# Mutational analysis of a minibinder against a Panagrolaimus SKP1 component protein

The target was an SKP1 component POZ domain-containing protein from the nematode Panagrolaimus. Its binding site comprised a proline-rich loop and the helices and connecting loops of its C-terminal region.

Target sequence: MAAEPEPTFILQSNDDKTFEVNKKVIAQSVVLSEMMELVTDTETKTIPLTISATLLKPIVEYCNLYQDAEAYEMKDPPPMSLTEKDSEFMKDISNDILEDLTNAANYLNIPRLIDACLLHLRDQMRLNKIKNNQKTINFTYEEQQKLYEKYVTWL

The starting design was a three-helix minibinder of 92 residues: SEEEELRRWTLFVQIRLYIMIAEGLFEDIIEEMEENGDSEGNIEFLSRLKELVMEVLRKMLRMVKDDDPDFAEEKYEEAKEEYDEVLDKYLN

Predicted complex (target, then binder):
């Protein structure tokens, strides 16, 4: 049997581009879900956002990739590597927009995308630091014990 | 308030990012030390320091959500500054 059509909504960027999304995409964003609960206007289902089309496009694409996934729960400890699926998605995300994309994902509170963006940011930062300024510095026993003691005090 | 909730959430995300960064850098540095034939003592030192740093940062992350975000932010900044100084010695 064919699946019944899902209701659709329109996300409007701050530069007036529109993106058609379904309820499964809306559900991945805490912010959009809360907005939909408060909106009673049934004539249009357009949600204007303060986010540019440059950022909203990859956000919608990401949420579509996960529309059939189980709800994402942010774990403790955090994940330490991108999944292959997230890594593939991030290949198309330029460093120029990555910080803004992370901020947009945070604003919309999309936990799966936030974690993916954070891991990608981390990977970009690791590559730059290690490759540029690599050397070994020996710490004396006294220095080591002082460091241990500082962090134990913070526990 | 809505503004305080966003601030808490943003701080939570910032600390979460730093945990991911610190874990990755510890692992990269330890791996490099092993490849360069650094002493077992130095490798054990950084491995133990990593465990302590991760434990502190995760505690601060939980406190942002469950307890006192202002205290957690202050202690996170202190712990981060100390770790950044350790990294600067290694990287420079």
């Amino acid at each position: 049997m064919a699946a019944e059509p899902e209701p659709t909504f329109i996300l409007q960027s701050n530069d007036d581009k529109t993106f058609e999304v379904n309820k499964k995409v809306i559900a991945q964003s805490v912010v959009l879900s809360e907005m939909m609960e408060l909106v009673t206007d049934t004539e249009t289902k357009t949600i204007p956002l303060t986010i540019s089309a440059t950022l909203l496009k990859p956000i919608v694409e990401y949420c579509n990739l996960y529309q059939d996934a189980e709800a994402y729960e942010m774990k403790d400890p955090p994940p330490m590597s991108l999944t292959e699926k997230d890594s593939e998605f991030m290949k198309d995300i330029s460093n120029d927009i990555l910080e803004d994309l992370t901020n947009a994902a945070n604003y919309l509170n999309i936990p799966r995308l936030i974690d993916a963006c954070l891991l990608h940011l981390r990977d970009q930062m690791r590559l730059n630091k290690i490759k540029n300024n690599q050397k070994t510095i020996n710490f004396t026993y006294e220095e080591q014990q002082k460091l241990y003691e500082k962090y134990v005090t913070w526990l | 308030s809505e503004e305080e909730e966003l601030r808490r959430w943003t701080l939570f995300v910032q600390i979460r990012l730093y945990i991911m960064i610190a874990e990755g850098l510890f692992e990269d540095i330890i791996e490099e030390m092993e490849e360069n034939g650094d002493s077992e003592g130095n490798i054990e030192f950084l491995s133990r320091l990593k465990e302590l740093v991760m434990e502190v940062l995760r505690k601060m992350l939980r406190m942002v959500k469950d307890d006192d975000p202002d205290f957690a932010e202050e202690k996170y900044e202190e712990a981060k500054e100390e770790y950044d100084e350790v990294l600067d010695k290694y990287l420079n």

All structures and binding effects described here were predicted computationally, and none was measured. Each variant was made from the working design, the best design up to that point, and compared with it.

## W9R

The W9R mutation in the binder's first helix gave a better predicted binder and was carried forward. Trp9 had rested against target Met74, Asn106, Asn109 and Ile114, hydrogen bonding to Asn106. Arg9 gave up Met74 and Ile114, kept the asparagine contacts and added a hydrogen bond to the backbone of target Tyr107. A flexible side chain may have suited this partly polar patch better than a bulky, rigid indole.

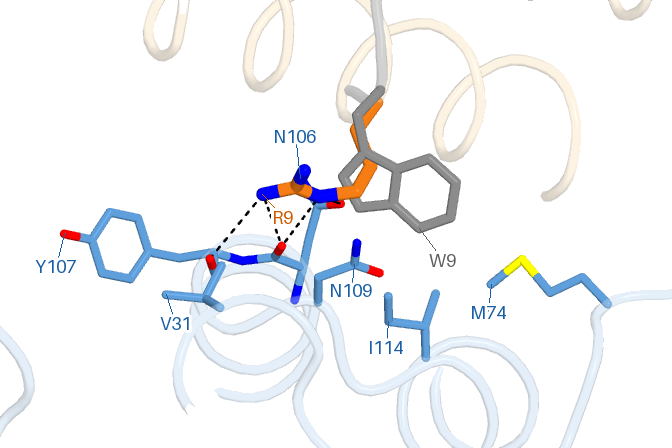
W9R beside target Met74, Asn106, Tyr107 and Asn109, with the old side chain in gray, the new one in orange and target residues in blue. Only one of the repeated predictions is pictured each time, with dashes for its possible hydrogen bonds; the description keeps to bonds found in a majority of the models.

## Y83T

Y83T, in the third helix, also produced a better predicted binder, which became the working design. The binder backbone here was already hydrogen bonded to target Tyr151, and threonine added a bond from its side chain. Its hydroxyl, held close to the helix, was probably better placed for this than the distant hydroxyl of tyrosine. Elsewhere, binder Leu49 gained contact with target Tyr148, while binder Val86 lost target Phe139.

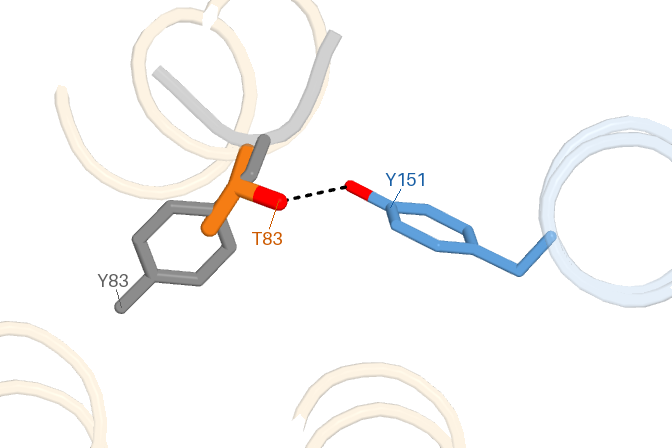
Y83T shown with target Tyr151.

## A79V, K89A and Y90F

Combining A79V, K89A and Y90F gave a comparable predicted binder, so the working design was retained. Binder Val79 met target Trp154 as alanine had, and Phe90 preserved the contacts with target Ile137 and Phe139. Binder Ala89 lost the lysine's contact with target Phe139 and only grazed Ile137. The largely conserved packing was consistent with the neutral result.

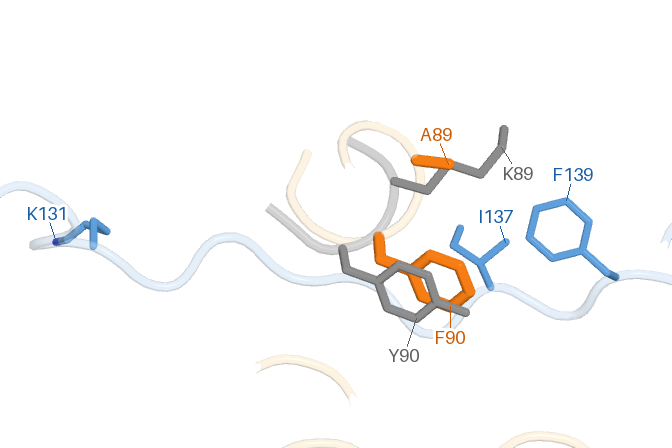
Y90F and K89A near target Lys131, Ile137 and Phe139.

## K89A

On its own, K89A left predicted binding essentially unchanged and was not adopted. Binder Lys89 had lain against target Phe139, whereas alanine made only glancing contact with target Lys135, Ile137 and Phe139. Either the lysine contributed little, or new contacts elsewhere, including binder Ile29 with target Gln134, made up for it.

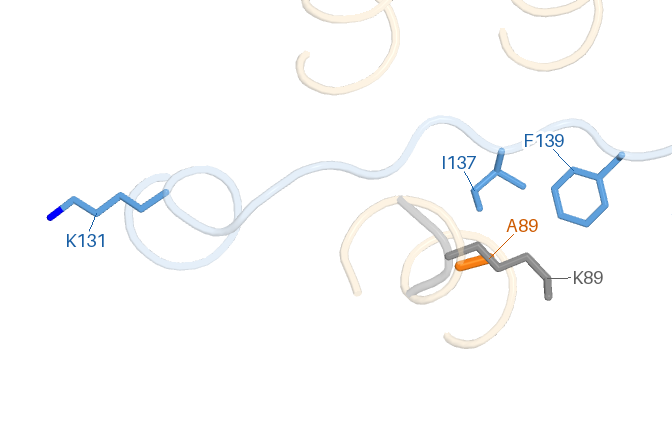
K89A alongside target Lys131, Ile137 and Phe139.

## I21Q

The I21Q variant was neither a better nor a poorer predicted binder and was set aside. In the first helix, Ile21 had touched target Arg122 and Met125, but glutamine kept only Arg122. The nonpolar contact with the methionine appeared dispensable, although a new hydrogen bond from binder Asn42 to the backbone of target Ile137 may have masked a cost.

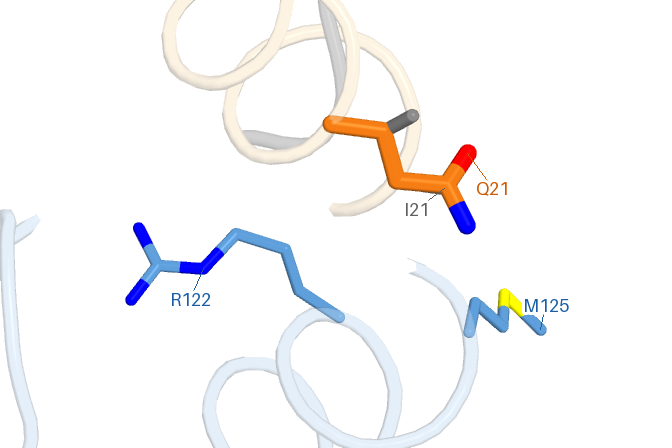
I21Q with target Arg122 and Met125.

## E55K

The charge reversal E55K, in the second helix, yielded an equivalent predicted binder and was not kept. Glutamate and lysine both leaned on target Leu155. That contact probably relied on the methylene groups common to both side chains, leaving the terminal charge of little consequence.

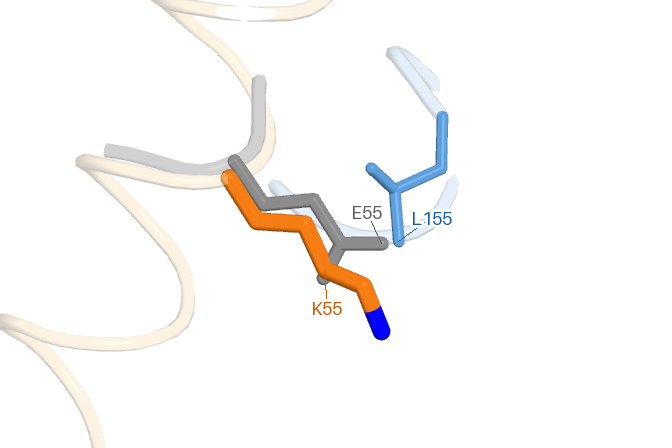
E55K next to target Leu155.

## D28W

D28W made no appreciable difference to predicted binding, and the working design kept its aspartate. Binder Asp28, in the first helix, had formed a salt bridge with target Arg126, while tryptophan lay against Ile130 and Gln134 in the adjoining target loop. The added packing may have roughly repaid the loss of the charge pair.

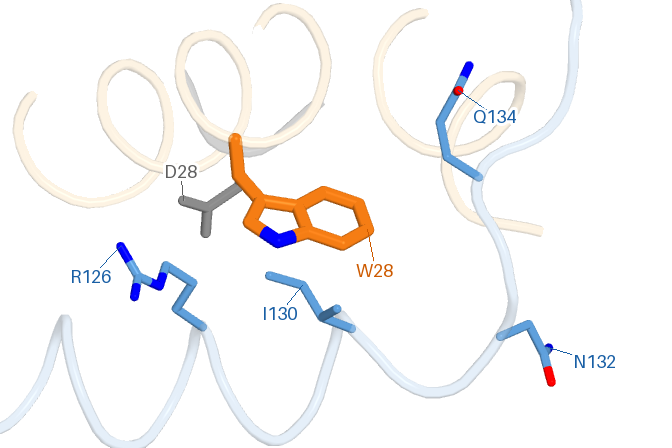
D28W among target Arg126, Ile130 and Gln134.

## N42S, V56L and R58V

The second-helix mutations N42S, V56L and R58V together gave a similar predicted binder and were not carried forward. Binder Ser42 lost the hydrogen bond to target Asn138, while Leu56 retained the valine's contacts with target Tyr151, Trp154 and Leu155. Binder Val58 stayed against target Asp76 and Pro77 but could not reproduce the arginine's salt bridge to Asp76. The polar losses were tolerated in combination, though the individual effects were not separated.

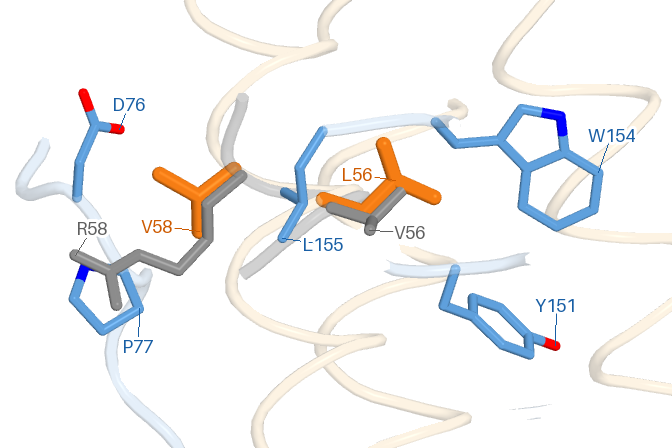
V56L and R58V with target Asp76, Pro77, Tyr151, Trp154 and Leu155.

## Y90F

Y90F alone matched the working design as a predicted binder and did not replace it. Both rings, at the end of the third helix, sat against target Ile137 and Phe139. Because the residues differ only by a hydroxyl, that group seemed to add little at this hydrophobic stretch of loop.

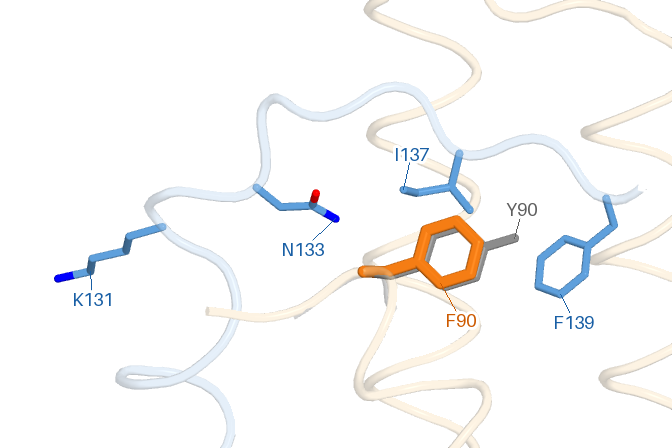
Y90F beside target Ile137 and Phe139.

## R9Q

With R9Q, predicted binding remained about level, and arginine was retained. Binder Gln9 still hydrogen bonded to the side chain of target Asn106, but lost the bonds to the backbone of target Asn106 and Tyr107 and the contact with Asn109. The earlier benefit of W9R therefore seemed not to depend on arginine's charge or its backbone partners.

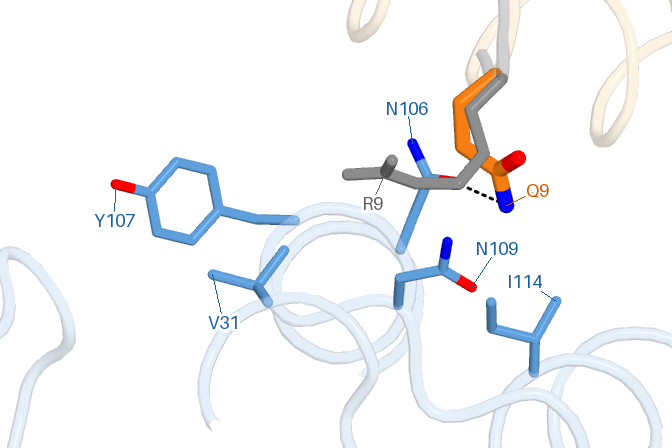
R9Q near target Asn106, Tyr107 and Asn109.

## F12E, N42Q and K59A

The variant carrying F12E, N42Q and K59A was a comparable predicted binder and was not pursued. Binder Phe12 had only brushed target Met74, and glutamate found no stable partner. Binder Gln42 stayed beside target Asn138 but shifted its hydrogen bond to the backbone of target Phe139. Binder Ala59 lost both the packing and the hydrogen bond that lysine had made with target Leu155, suggesting that neither was essential in this combination.

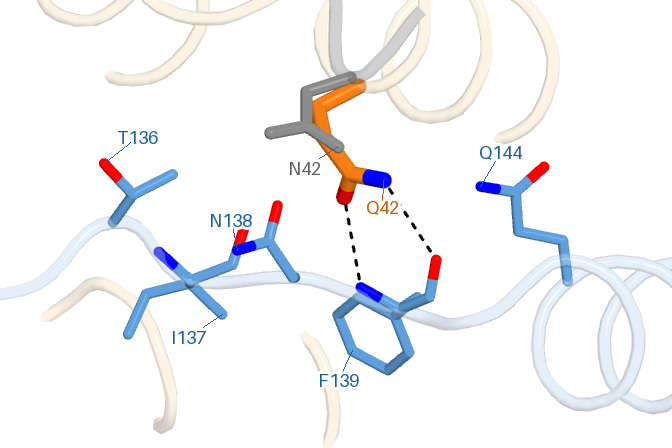
N42Q shown with target Ile137, Asn138 and Phe139.

## M20E

M20E produced neither a better nor a poorer predicted binder, so methionine remained. In the first helix, Met20 had nestled among target Pro78, Pro79, Leu118, Leu119 and Arg122. Glutamate lost Pro79 and Leu119 but formed a salt bridge with Arg122, and binder Val13 and Arg16 also lost some packing. A charge is usually costly in such nonpolar surroundings, and pairing with the arginine plausibly offset that cost.

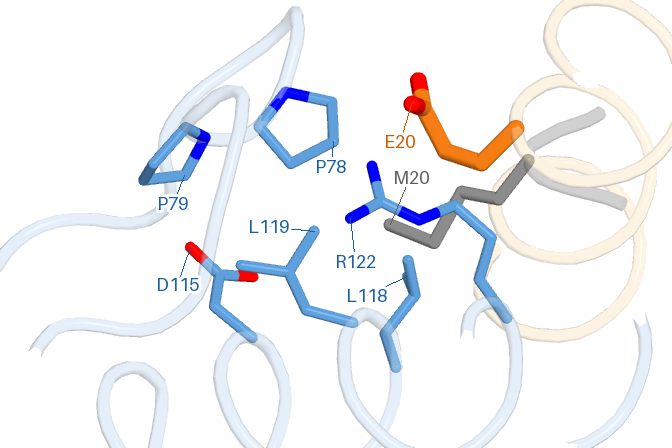
M20E among target Pro78, Pro79, Leu118, Leu119 and Arg122.

## R9L

R9L gave a predicted binder on a par with the working design and was not adopted. Binder Leu9 touched target Asn106 and Asn109 without any of the arginine's hydrogen bonds. Since charged, neutral polar and aliphatic residues all fared alike here, removal of the tryptophan was the simplest explanation for the gain from W9R.

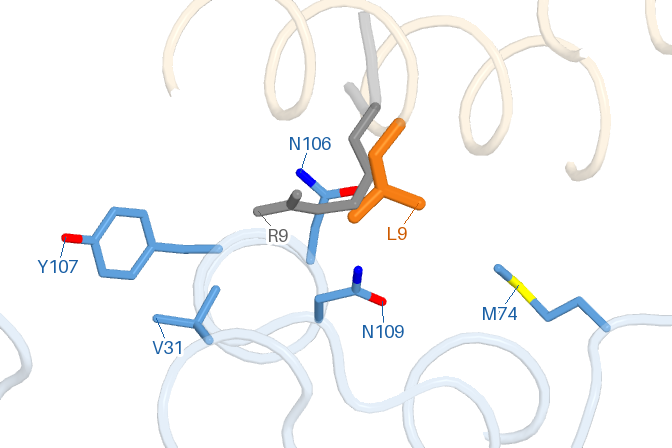
R9L alongside target Asn106, Tyr107 and Asn109.

## V13N, F45N and Y90Q

Together, V13N, F45N and Y90Q made a poorer predicted binder, and the working design stood. Binder Val13 had contacted target Ile114 and Leu118, whereas Asn13 hydrogen bonded to target Asn106. Binder Phe45 had fitted against target Phe139, Gln144 and Tyr148, but Asn45 scarcely reached the target. Binder Gln90 lost the contact with target Ile137 and bonded to the backbone of Asn138 and Phe139, and the binder as a whole shifted position. The new hydrogen bonds apparently failed to replace the lost hydrophobic packing, although the decline could not be assigned to any one mutation.

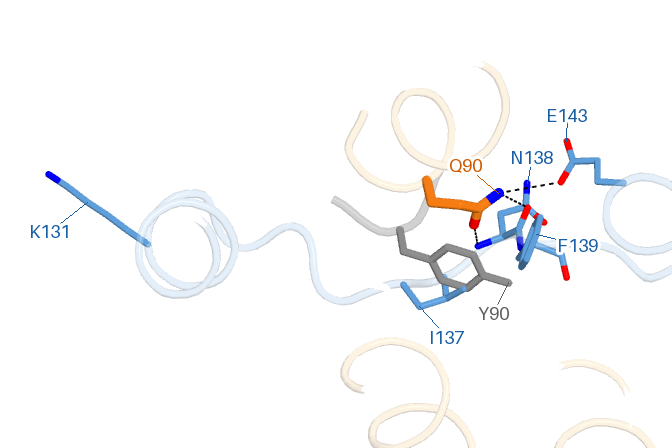
Y90Q with target Ile137, Asn138 and Phe139.

## A79L

A79L resulted in a similar predicted binder and was left out. Alanine had touched target Trp154, and leucine reached target Tyr151 as well. However, binder Glu78 lost its hydrogen bond to target Trp154, and binder Glu82 lost contact with target Leu147. The extra bulk may simply have exchanged some local interactions for others.

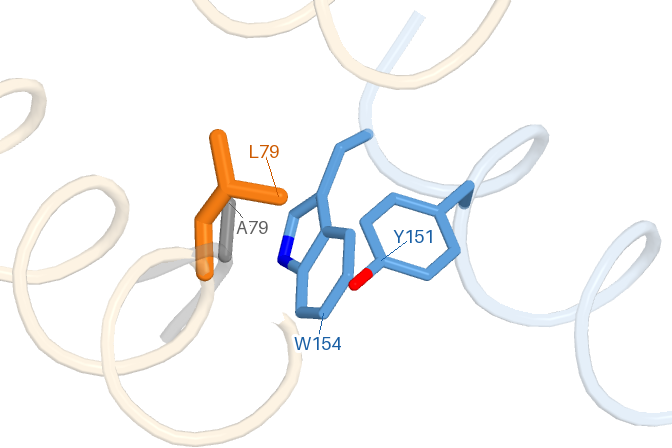
A79L beside target Tyr151 and Trp154.

## R16Q

The R16Q variant was about as good a predicted binder as the working design, which was kept. Binder Gln16 retained contact with target Pro78 and Leu118. It lost the arginine's salt bridge to target Asp115, its hydrogen bond to the backbone of target Lys75 and its contact with target Met74. The contacts did not explain why these losses mattered so little.

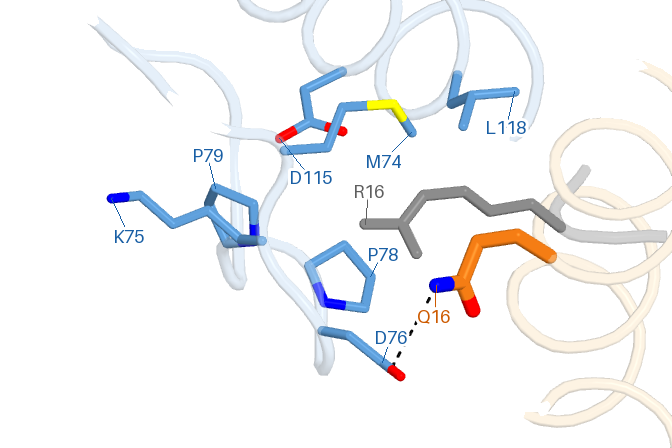
R16Q near target Met74, Lys75, Pro78, Asp115 and Leu118.

## V13I, E82Q and K89A

V13I, E82Q and K89A jointly left predicted binding much the same and were not retained. Binder Ile13 preserved the packing against target Ile114 and Leu118 and extended to Asn106. Binder Gln82 kept the glutamate's neighbours, with a hydrogen bond replacing the salt bridge to target Lys150, while binder Ala89 again made only marginal contact. Conserving shape at position 82 may have mattered more than conserving charge.

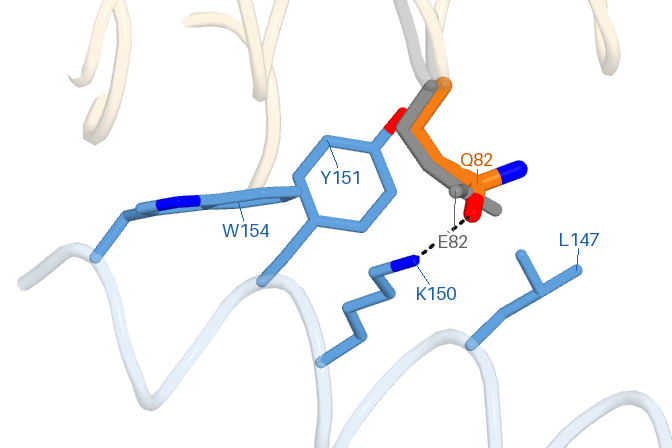
E82Q among target Leu147, Lys150, Tyr151 and Trp154.

## M20L, I21V and G24V

The first-helix mutations M20L, I21V and G24V gave a better predicted binder, which became the working design. Binder Leu20 kept target Pro78, Leu118, Leu119 and Arg122 but lost Pro79, and binder Val21 still met target Arg122 and Met125. Binder Gly24 had offered a backbone hydrogen bond to target Arg126, whereas valine laid a side chain against target Arg122 and Arg126. Covering the aliphatic stems of these arginines may have helped, as may replacing a flexible glycine within a helix, but none of these mutations was tested alone.

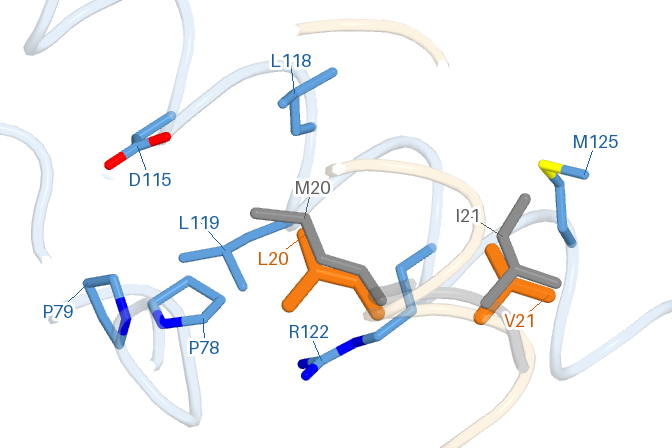
M20L and I21V with target Pro78, Leu118, Leu119, Arg122 and Met125.

## The final design and the preferences of the target

The best design carried W9R, M20L, I21V, G24V and Y83T and was a far better predicted binder than the starting design.

Final sequence: SEEEELRRRTLFVQIRLYILVAEVLFEDIIEEMEENGDSEGNIEFLSRLKELVMEVLRKMLRMVKDDDPDFAEEKYEEAKEETDEVLDKYLN

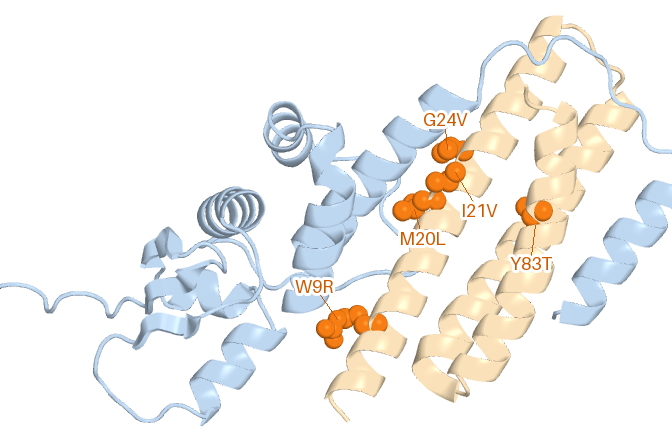
The final complex, with the target in pale blue, the binder in pale orange and the side chains that differ from the start as orange spheres.

The predictions favored a nonpolar face on the binder's first helix, with aliphatic residues at positions 13, 17, 20, 21 and 24 following the target helix from Ile114 to Arg126. On the other helices, binder Leu49, Leu52 and Val56 covered target Tyr148, Tyr151 and Trp154, while aromatic residues at binder positions 45 and 90 met target Phe139. Of these, positions 17, 49 and 52 were never varied, so their roles rested on modelled contacts alone. Threonine was preferred to tyrosine at position 83, where it hydrogen bonded to target Tyr151, and arginine, glutamine and leucine served about equally at position 9.

Salt bridges from binder positions 16, 28, 58 and 82 could each be lost with little predicted effect in the variants examined, and extra bulk at 28 or 79 brought no benefit. The predictions argued against tryptophan at position 9 and against replacing the hydrophobic side chains at 13, 45 and 90 together with polar amides.